# Designing a nanobody against the toxin RelE

The target is the bacterial addiction module toxin RelE.

Target sequence: MAKKYVVVITPSAQKDLNEIKSYFTNVLKTSSNSVFEKFLEQVRILKNHPFTYSVHQDPLLKLIGYRVIPIDNYLMFYVVRGNVVQIHRVLYAKRNYMLLLGFEK

Starting nanobody, numbered sequentially along the chain: EVQLVESGGGVVQPGGSLRLSCVASRITGPPEFVAWYRQTPGNQRDWLATISLRSTAVYADSVKGRFTVSRDNAKNTVYLQMNSLRPEDTALYYCRDILNDYWGQGTLVTVSS

Backbone model:
């Protein structure tokens, strides 16, 4: 049997996803369906293959074990702890994500 | 589940030293990653350093060489040794359990002549 992981979307990641949906609807005036289908596809992959993406190169993110999945213009940040995959943030790729993760001034 | 309590803050002259403590007061064992932050009024909390359960540490450039984080897992305690203190180090200092996103209530450090 392939090993199964439980994928948990943290409150902060859920807030990020809600903000992305609102941005598409209210600013871009277009559907976010394609981006969200790609997020769901990655969640399905993470249930069985959470180590497909390597750990981030930043020394602090590497120490903690953050892995990053690019999805269109967004980055999904997650960690693996035991059989649990915790999705911590989903951020626009050009933002200062070190600041938004709480690791920079 | 995890409670964090900082202590060791106080008033010190420029050039002085202080050692802060962060005690985890639950029976669930020591936190895997602990970070120190500081905050001045009207500003966001600044990340200073993170230490792993195995005592591997990463520091912000602003404090590298002056601050040292260490831990004693038998005591469920993480320390921040602060040397060569400057007036701009005056702040409220917090520890954080990174993976569980728990924060202590902070300990005040004042660096003043």
């Amino acid at each position: 049997m392939a090993k199964k992981y439980v994928v948990v979307i943290t409150p902060s990641a859920q807030k990020d996803l809600n903000e992305i949906k609102s941005y598409f609807t209210n600013v871009l005036k277009t559907s976010s369906n394609s981006v969200f289908e790609k997020f769901l596809e990655q969640v399905r992959i993470l249930k069985n293959h959470p180590f497909t993406y390597s750990v981030h190169q930043d020394p602090l993110l590497k120490l903690i074990g953050y892995r990053v999945i690019p999805i269109d213009n967004y980055l999904m940040f997650y960690v693996v702890r035991g059989n649990v995959v915790q999705i911590h943030r989903v951020l626009y790729a050009k933002r200062n994500y070190m600041l938004l993760l709480g690791f920079e001034k | 589940e995890v409670q964090l309590v900082e202590s060791g803050g106080g008033v010190v002259q420029p050039g002085g030293s202080l050692r802060l403590s962060c005690v985890a007061s639950r029976i669930t064992g020591p936190p895997e990653f602990v970070a120190w932050y500081r905050q001045t009024p009207g500003n966001q909390r600044d990340w200073l350093a993170t230490i792993s359960l195995r005592s591997t540490a990463v520091y912000a450039d602003s404090v590298k060489g002056r601050f040292t984080v260490s831990r004693d897992n038998a005591k469920n305690t993480v320390y921040l040794q602060m040397n060569s203190l400057r007036p701009e180090d005056t702040a409220l200092y917090y520890c954080r359990d990174i993976l569980n996103d728990y924060w202590g209530q902070g300990t005040l450090v004042t660096v003043s002549s």

All structures and binding changes here are computed predictions, not measurements.

## T56P/R96L/L99M

With T56P/R96L/L99M, predicted affinity falls sharply. In the starting design, binder Thr56 in CDR2 rests on target Leu63. In CDR3, Leu99 lies against target Arg81, and Arg96 grazes the target's Leu101, Gly102 and Phe103. The variant has no reliable placement, so the loss cannot be traced to any one of these contacts.

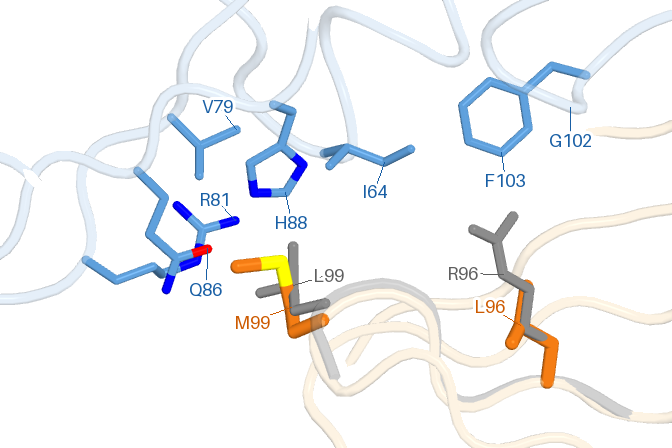
L99M and R96L overlaid on the earlier pose near target Val79, Arg81 and Phe103, with old side chains gray, new ones orange and target residues blue. Each close-up shows one of several predicted models, with close polar atoms joined by dashes; a bond that most other predictions lack is treated as absent in the text.

## E32R/F33Y/T50R

Predicted affinity is far lower for E32R/F33Y/T50R, and the binding geometry becomes uncertain. The baseline's CDR1 pairs Glu32 with target Arg81 and sets Phe33 against target Leu63, Ile64 and Arg81, while binder Thr50 meets target Leu60. The new arginines would face a like charge and a hydrophobic side chain, respectively, and either could be costly.

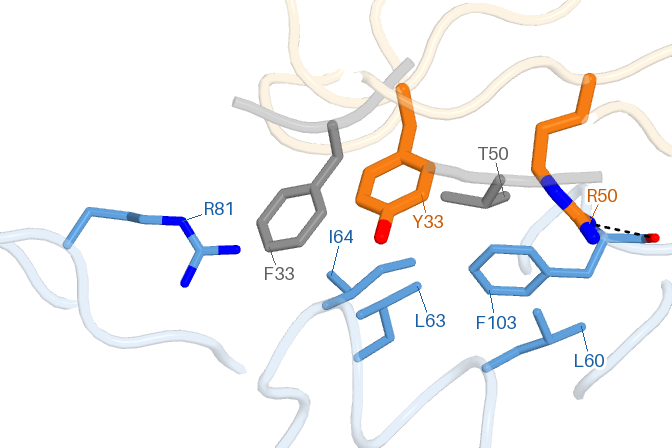
F33Y and T50R with target Leu60, Leu63, Ile64 and Arg81.

## T50M/S52W

T50M/S52W brings a steep fall in predicted affinity. The small CDR2 residues Thr50 and Ser52 sit against the target's helical Leu60 and Leu63. Larger side chains may not fit there, though no dependable pose emerges to confirm a clash.

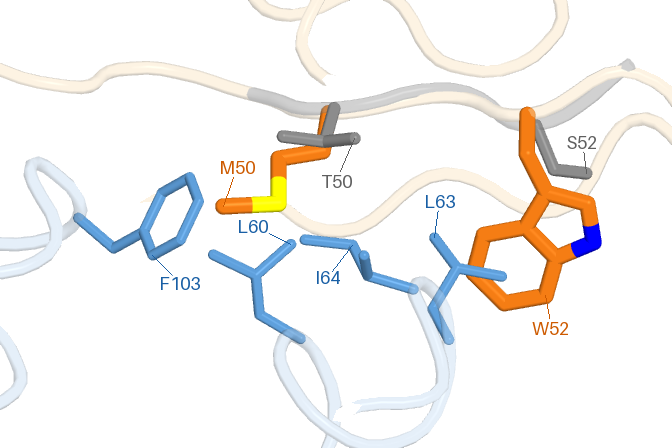
S52W and T50M superimposed on the earlier pose beside target Leu60, Leu63 and Ile64.

## S55G/A57T

Predicted affinity rises with S55G/A57T, which becomes the baseline. Neither CDR2 position touches the target consistently before or after, so the contacts do not explain the gain. Glycine permits backbone angles that other residues resist, making an effect on loop shape one possibility.

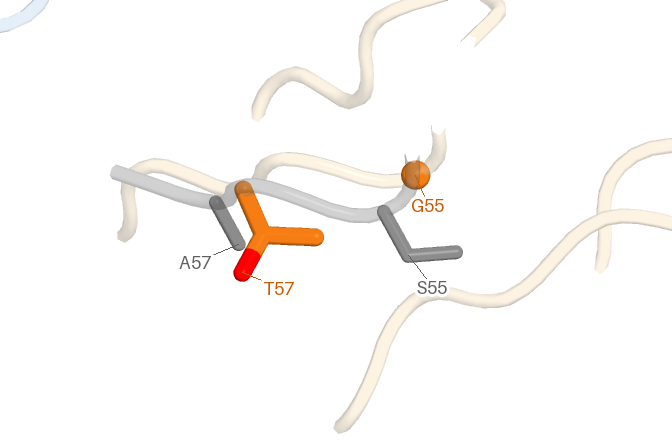
S55G and A57T, with no target residue near enough to draw.

## E32V/R96V

For E32V/R96V, predicted affinity is much lower, and the nanobody cannot be placed with confidence. Valine cannot reproduce binder Glu32's salt bridge to target Arg81. Binder Arg96 had only light contact with target Leu101 through Phe103, but its replacement may also contribute.

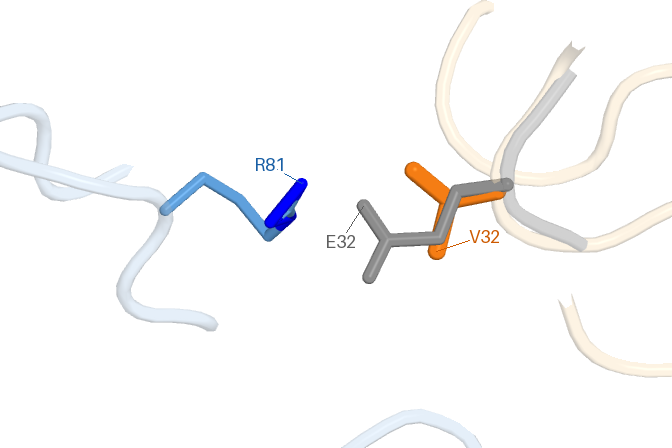
E32V mapped onto the earlier pose next to target Arg81.

## F33D/T50V

Predicted affinity falls with F33D/T50V. Binder Asp33 gives up phenylalanine's contacts with target Leu63 and Ile64 and forms a salt bridge to target Arg81, while binder Glu32 loses its own. Binder Val50 reaches both Leu60 and Leu63 of the target, and binder Leu99 moves from Arg81 to target Ile64, Tyr66 and Val79. One salt bridge merely replaces another, which may not repay the lost aromatic packing.

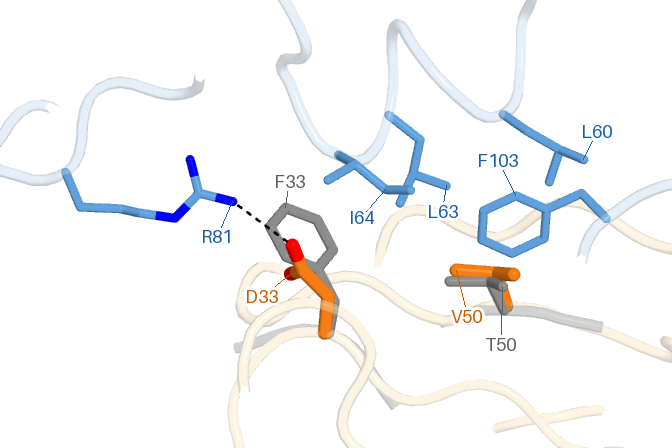
T50V and F33D among target Leu60, Leu63, Ile64 and Arg81.

## F33Y/S52K

F33Y/S52K leaves predicted affinity far lower, with no trustworthy pose. In the baseline, Phe33 covers target Leu63 and Ile64, and Ser52 just reaches Leu63. Adding a hydroxyl and a long, charged side chain may suit this nonpolar surface poorly.

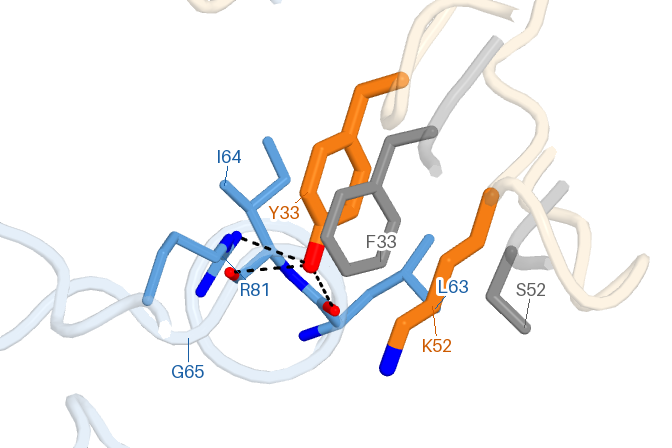
F33Y and S52K near target Leu63, Ile64 and Arg81.

## F33Y/I98D

Predicted affinity drops steeply with F33Y/I98D, and the docking is uncertain. Binder Ile98 in CDR3 normally nestles against target Ile64 and Phe103, where an aspartate would probably shed water without finding a charge partner. Binder Tyr33 has now accompanied a large loss each time it appears, but always alongside other edits.

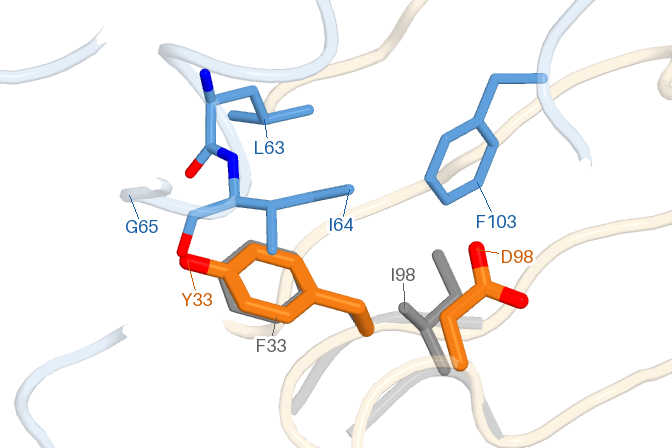
F33Y and I98D overlaid on the earlier pose by target Leu63, Ile64 and Phe103.

## E32D/T56M/L99Y

With E32D/T56M/L99Y, predicted affinity is much lower. Binder Asp32 keeps the charge that paired with target Arg81 but has less reach. Binder Met56 and Tyr99 add bulk where threonine met target Leu63 and leucine met Arg81. Without a reliable pose, these possible causes cannot be separated.

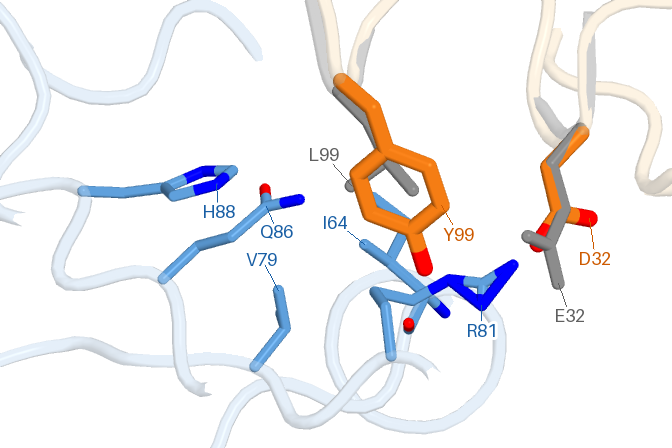
L99Y and E32D placed on the earlier pose near target Val79, Arg81 and His88.

## F33V/N100D

Predicted affinity is higher for F33V/N100D, and both edits carry forward. Binder Asn100 in CDR3 had no lasting contact, whereas Asp100 forms a salt bridge to target Arg81, joining binder Glu32. The smaller binder Val33 keeps target Ile64 but lets go of Leu63. Binder Val58 also gains contact with target Pro59, and binder Leu99 with target Val79. The added charge pair is a plausible contributor, although the edits come together.

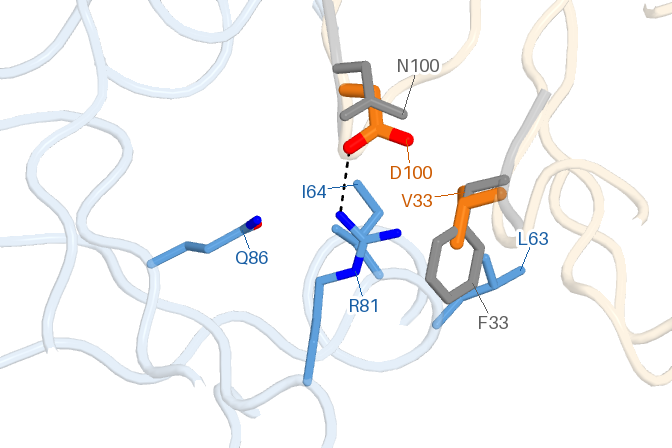
F33V and N100D with target Leu63, Ile64 and Arg81.

## S52T/V58T

S52T/V58T lowers predicted affinity sharply. Binder Thr52 touches target Leu63 as serine did. Binder Val58 lay across target Pro59, Leu60 and Leu63, but Thr58 only skims the leucines, and binder Val33 loses target Ile64. Threonine has nearly valine's shape with a hydroxyl replacing a methyl, so this patch appears to prefer a fully nonpolar partner.

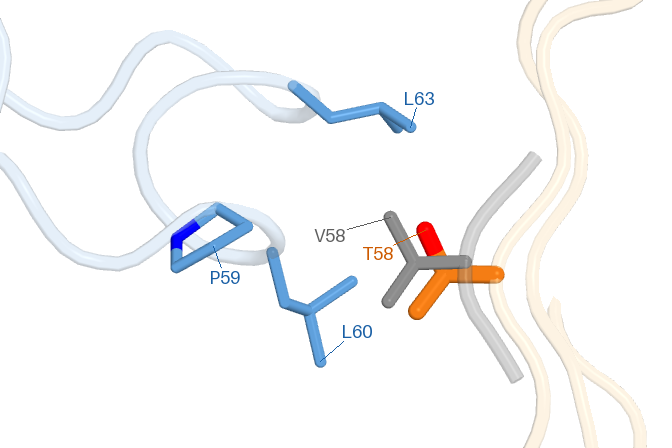
V58T facing target Pro59, Leu60 and Leu63.

## R96G/L99E

Predicted affinity falls a long way with R96G/L99E, and no convincing pose remains. Binder Leu99 was touching target Val79 and Arg81. Glutamate might seem a match for the arginine, but it would replace a nonpolar contact and add an acid beside binder Asp100. Binder Gly96 removes a light contact with target Leu101 and could loosen CDR3.

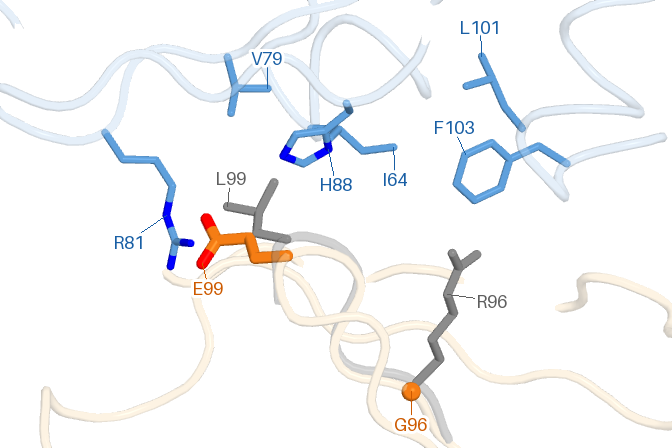
L99E and R96G superimposed on the earlier pose near target Val79, Arg81 and Leu101.

## T57A/D100N

Under T57A/D100N, which restores both starting residues, predicted affinity is lower. Binder Asn100 offers target Arg81 a hydrogen bond in place of the salt bridge. Binder position 57 grazes target Leu63 either way, while neighboring Val58 loses its contact with that leucine. The result fits a preference for charge at position 100, though the CDR2 edit may share responsibility.

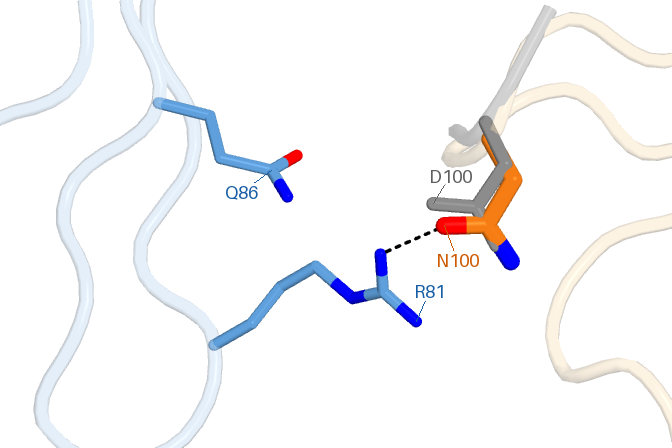
D100N beside target Arg81 and Gln86.

## R54K/T56E/I98Y

Predicted affinity rises with R54K/T56E/I98Y, making this variant the baseline. Binder Tyr98 keeps isoleucine's contacts with target Ile64 and Phe103, adds packing against target Tyr66, and hydrogen bonds to both Tyr66 and the backbone of target Leu101. A ring tipped with a hydroxyl suits such a mixed surface and is the likeliest source of the gain. In CDR2, position 54 still has no steady contact, and Glu56 touches target Leu63 more lightly than threonine did.

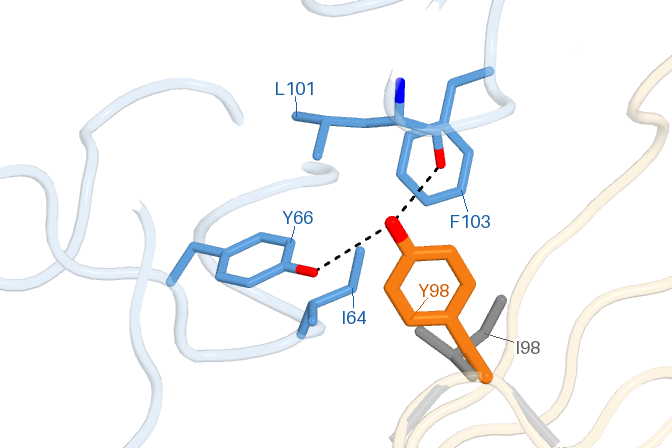
I98Y among target Ile64, Tyr66, Leu101 and Phe103.

## I51K/Y98F/D100V

For I51K/Y98F/D100V, predicted affinity is far lower. Binder Phe98 keeps the ring contacts with target Ile64, Tyr66 and Phe103 but lacks the hydrogen bonds, and binder Val100 cannot form the salt bridge to target Arg81. Binder Lys51 brushes target Leu63, as isoleucine did. Packing alone seems insufficient, although Lys51 could also disturb the nanobody's fold.

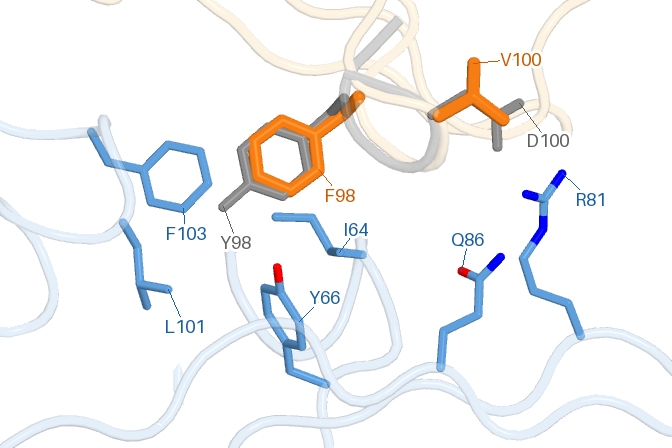
Y98F and D100V with target Tyr66, Arg81, Leu101 and Phe103.

## E32P/L99R/D100E

E32P/L99R/D100E produces a large fall in predicted affinity and leaves the pose in doubt. All three binder positions contacted target Arg81. Pro32 removes an acid, Arg99 brings a like charge where leucine also met target Val79, and Glu100 lengthens the remaining acid. Together they probably upset the charge pairing.

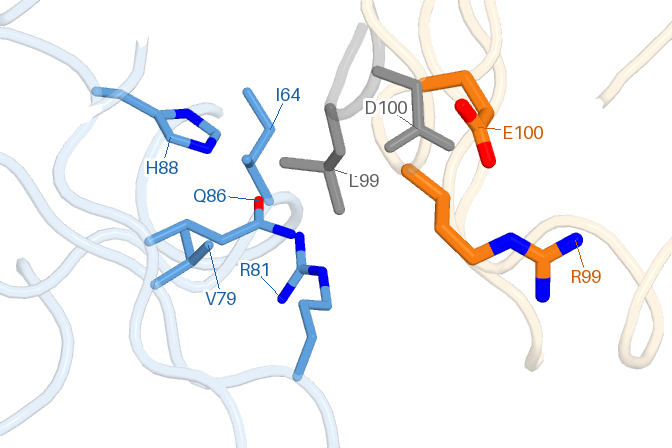
L99R and D100E overlaid on the earlier pose near target Val79, Arg81 and Gln86.

## I51L/L99F

Predicted affinity is much lower with I51L/L99F. Binder Phe99 retains target Val79 and Arg81 and adds Ile64 and His88, binder Glu56 settles against target Leu63, and position 51 still only grazes that leucine. Binder Asp46 moves near target Glu104, a possible repulsion. The contacts explain the size of the loss poorly: touching more residues need not improve a design.

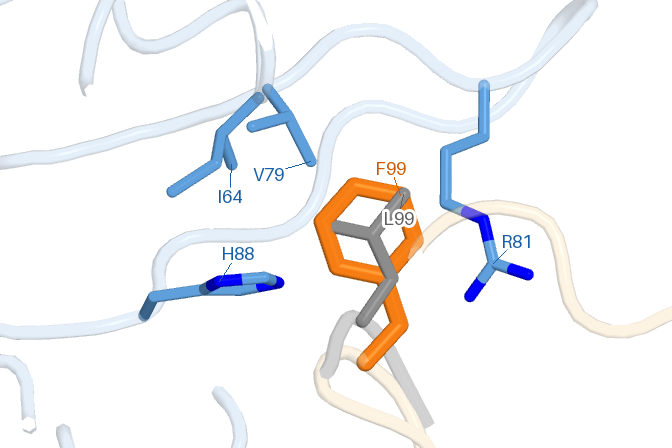
L99F against target Ile64, Val79, Arg81 and His88.

## R96Q/D100P

With R96Q/D100P, predicted affinity falls steeply and the nanobody shifts. Binder Gln96 loses the light contact with target Leu101, and Pro100 rests on target His88. Both salt bridges to target Arg81 disappear, along with binder Tyr37's hydrogen bond to target Gly102 and binder Val58's contact with target Pro59. New contacts, including a salt bridge from binder Asp46 to target Lys105, apparently do not compensate.

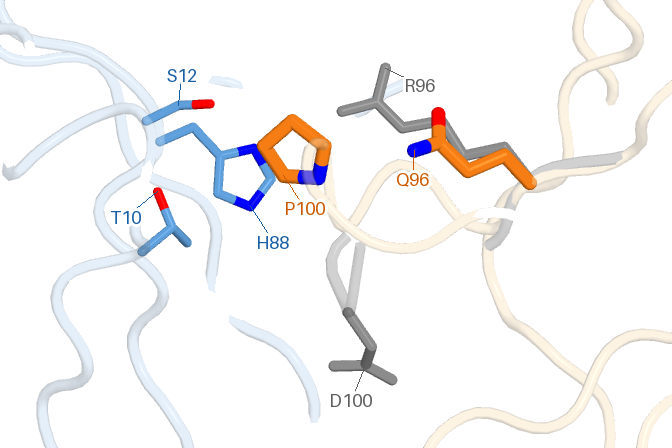
D100P and R96Q near target Thr10, Ser12 and His88, with the old binder laid onto the new pose.

## I51V/Y98M/L99W

I51V/Y98M/L99W sends predicted affinity far lower. Binder Met98 keeps only target Phe103, giving up tyrosine's other packing and its hydrogen bonds. Binder Trp99 retains target Val79 and Arg81 and hydrogen bonds to the backbone of target Ile64, but binder Glu32 loses its salt bridge. Binder Val51 remains at the edge of target Leu63. The lost interactions probably outweigh the new bond.

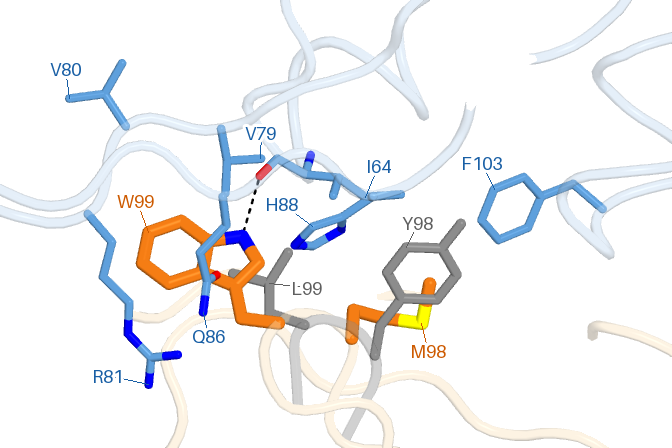
L99W and Y98M with target Ile64, Val79, Arg81 and Phe103.

## What RelE wants from a binder

The best design combines S55G/A57T, F33V/N100D and R54K/T56E/I98Y. Its predicted affinity is much higher than the starting design's, and its interface is modelled with confidence.

Final sequence: EVQLVESGGGVVQPGGSLRLSCVASRITGPPEVVAWYRQTPGNQRDWLATISLKGETVYADSVKGRFTVSRDNAKNTVYLQMNSLRPEDTALYYCRDYLDDYWGQGTLVTVSS

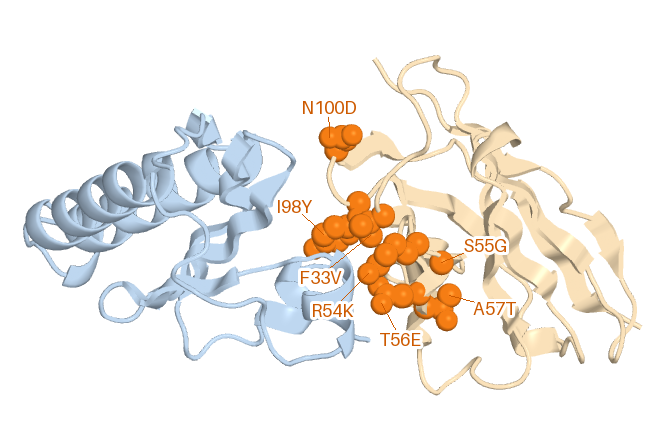
The final complex, with the target pale blue, the binder pale orange and side chains that differ from the start as orange spheres.

The predictions favor acids at binder positions 32 and 100, here glutamate and aspartate, paired with target Arg81. Beside them, they favor leucine at 99 against target Val79 and Arg81. At 98 they favor tyrosine, which packs among target Ile64, Tyr66 and Phe103 while hydrogen bonding to Tyr66 and the Leu101 backbone.

Along the target's helical patch of Pro59, Leu60, Leu63 and Ile64, the favored binder side chains are compact: nonpolar valines at 33 and 58, with small Thr50 and Ser52. The framework completes the interface, with Trp47 against target Leu60 and Phe103 and Tyr37 hydrogen bonded to the target's Gly102 backbone.

The predictions argue against bulk or charge at binder positions 50 and 52, a hydroxyl at 58, tyrosine or aspartate at 33, and removing either acid or Tyr98's hydroxyl. Every variant replacing binder Arg96 or Leu99 also fares much worse. Because edits always come in groups, these preferences are inferences rather than isolated effects.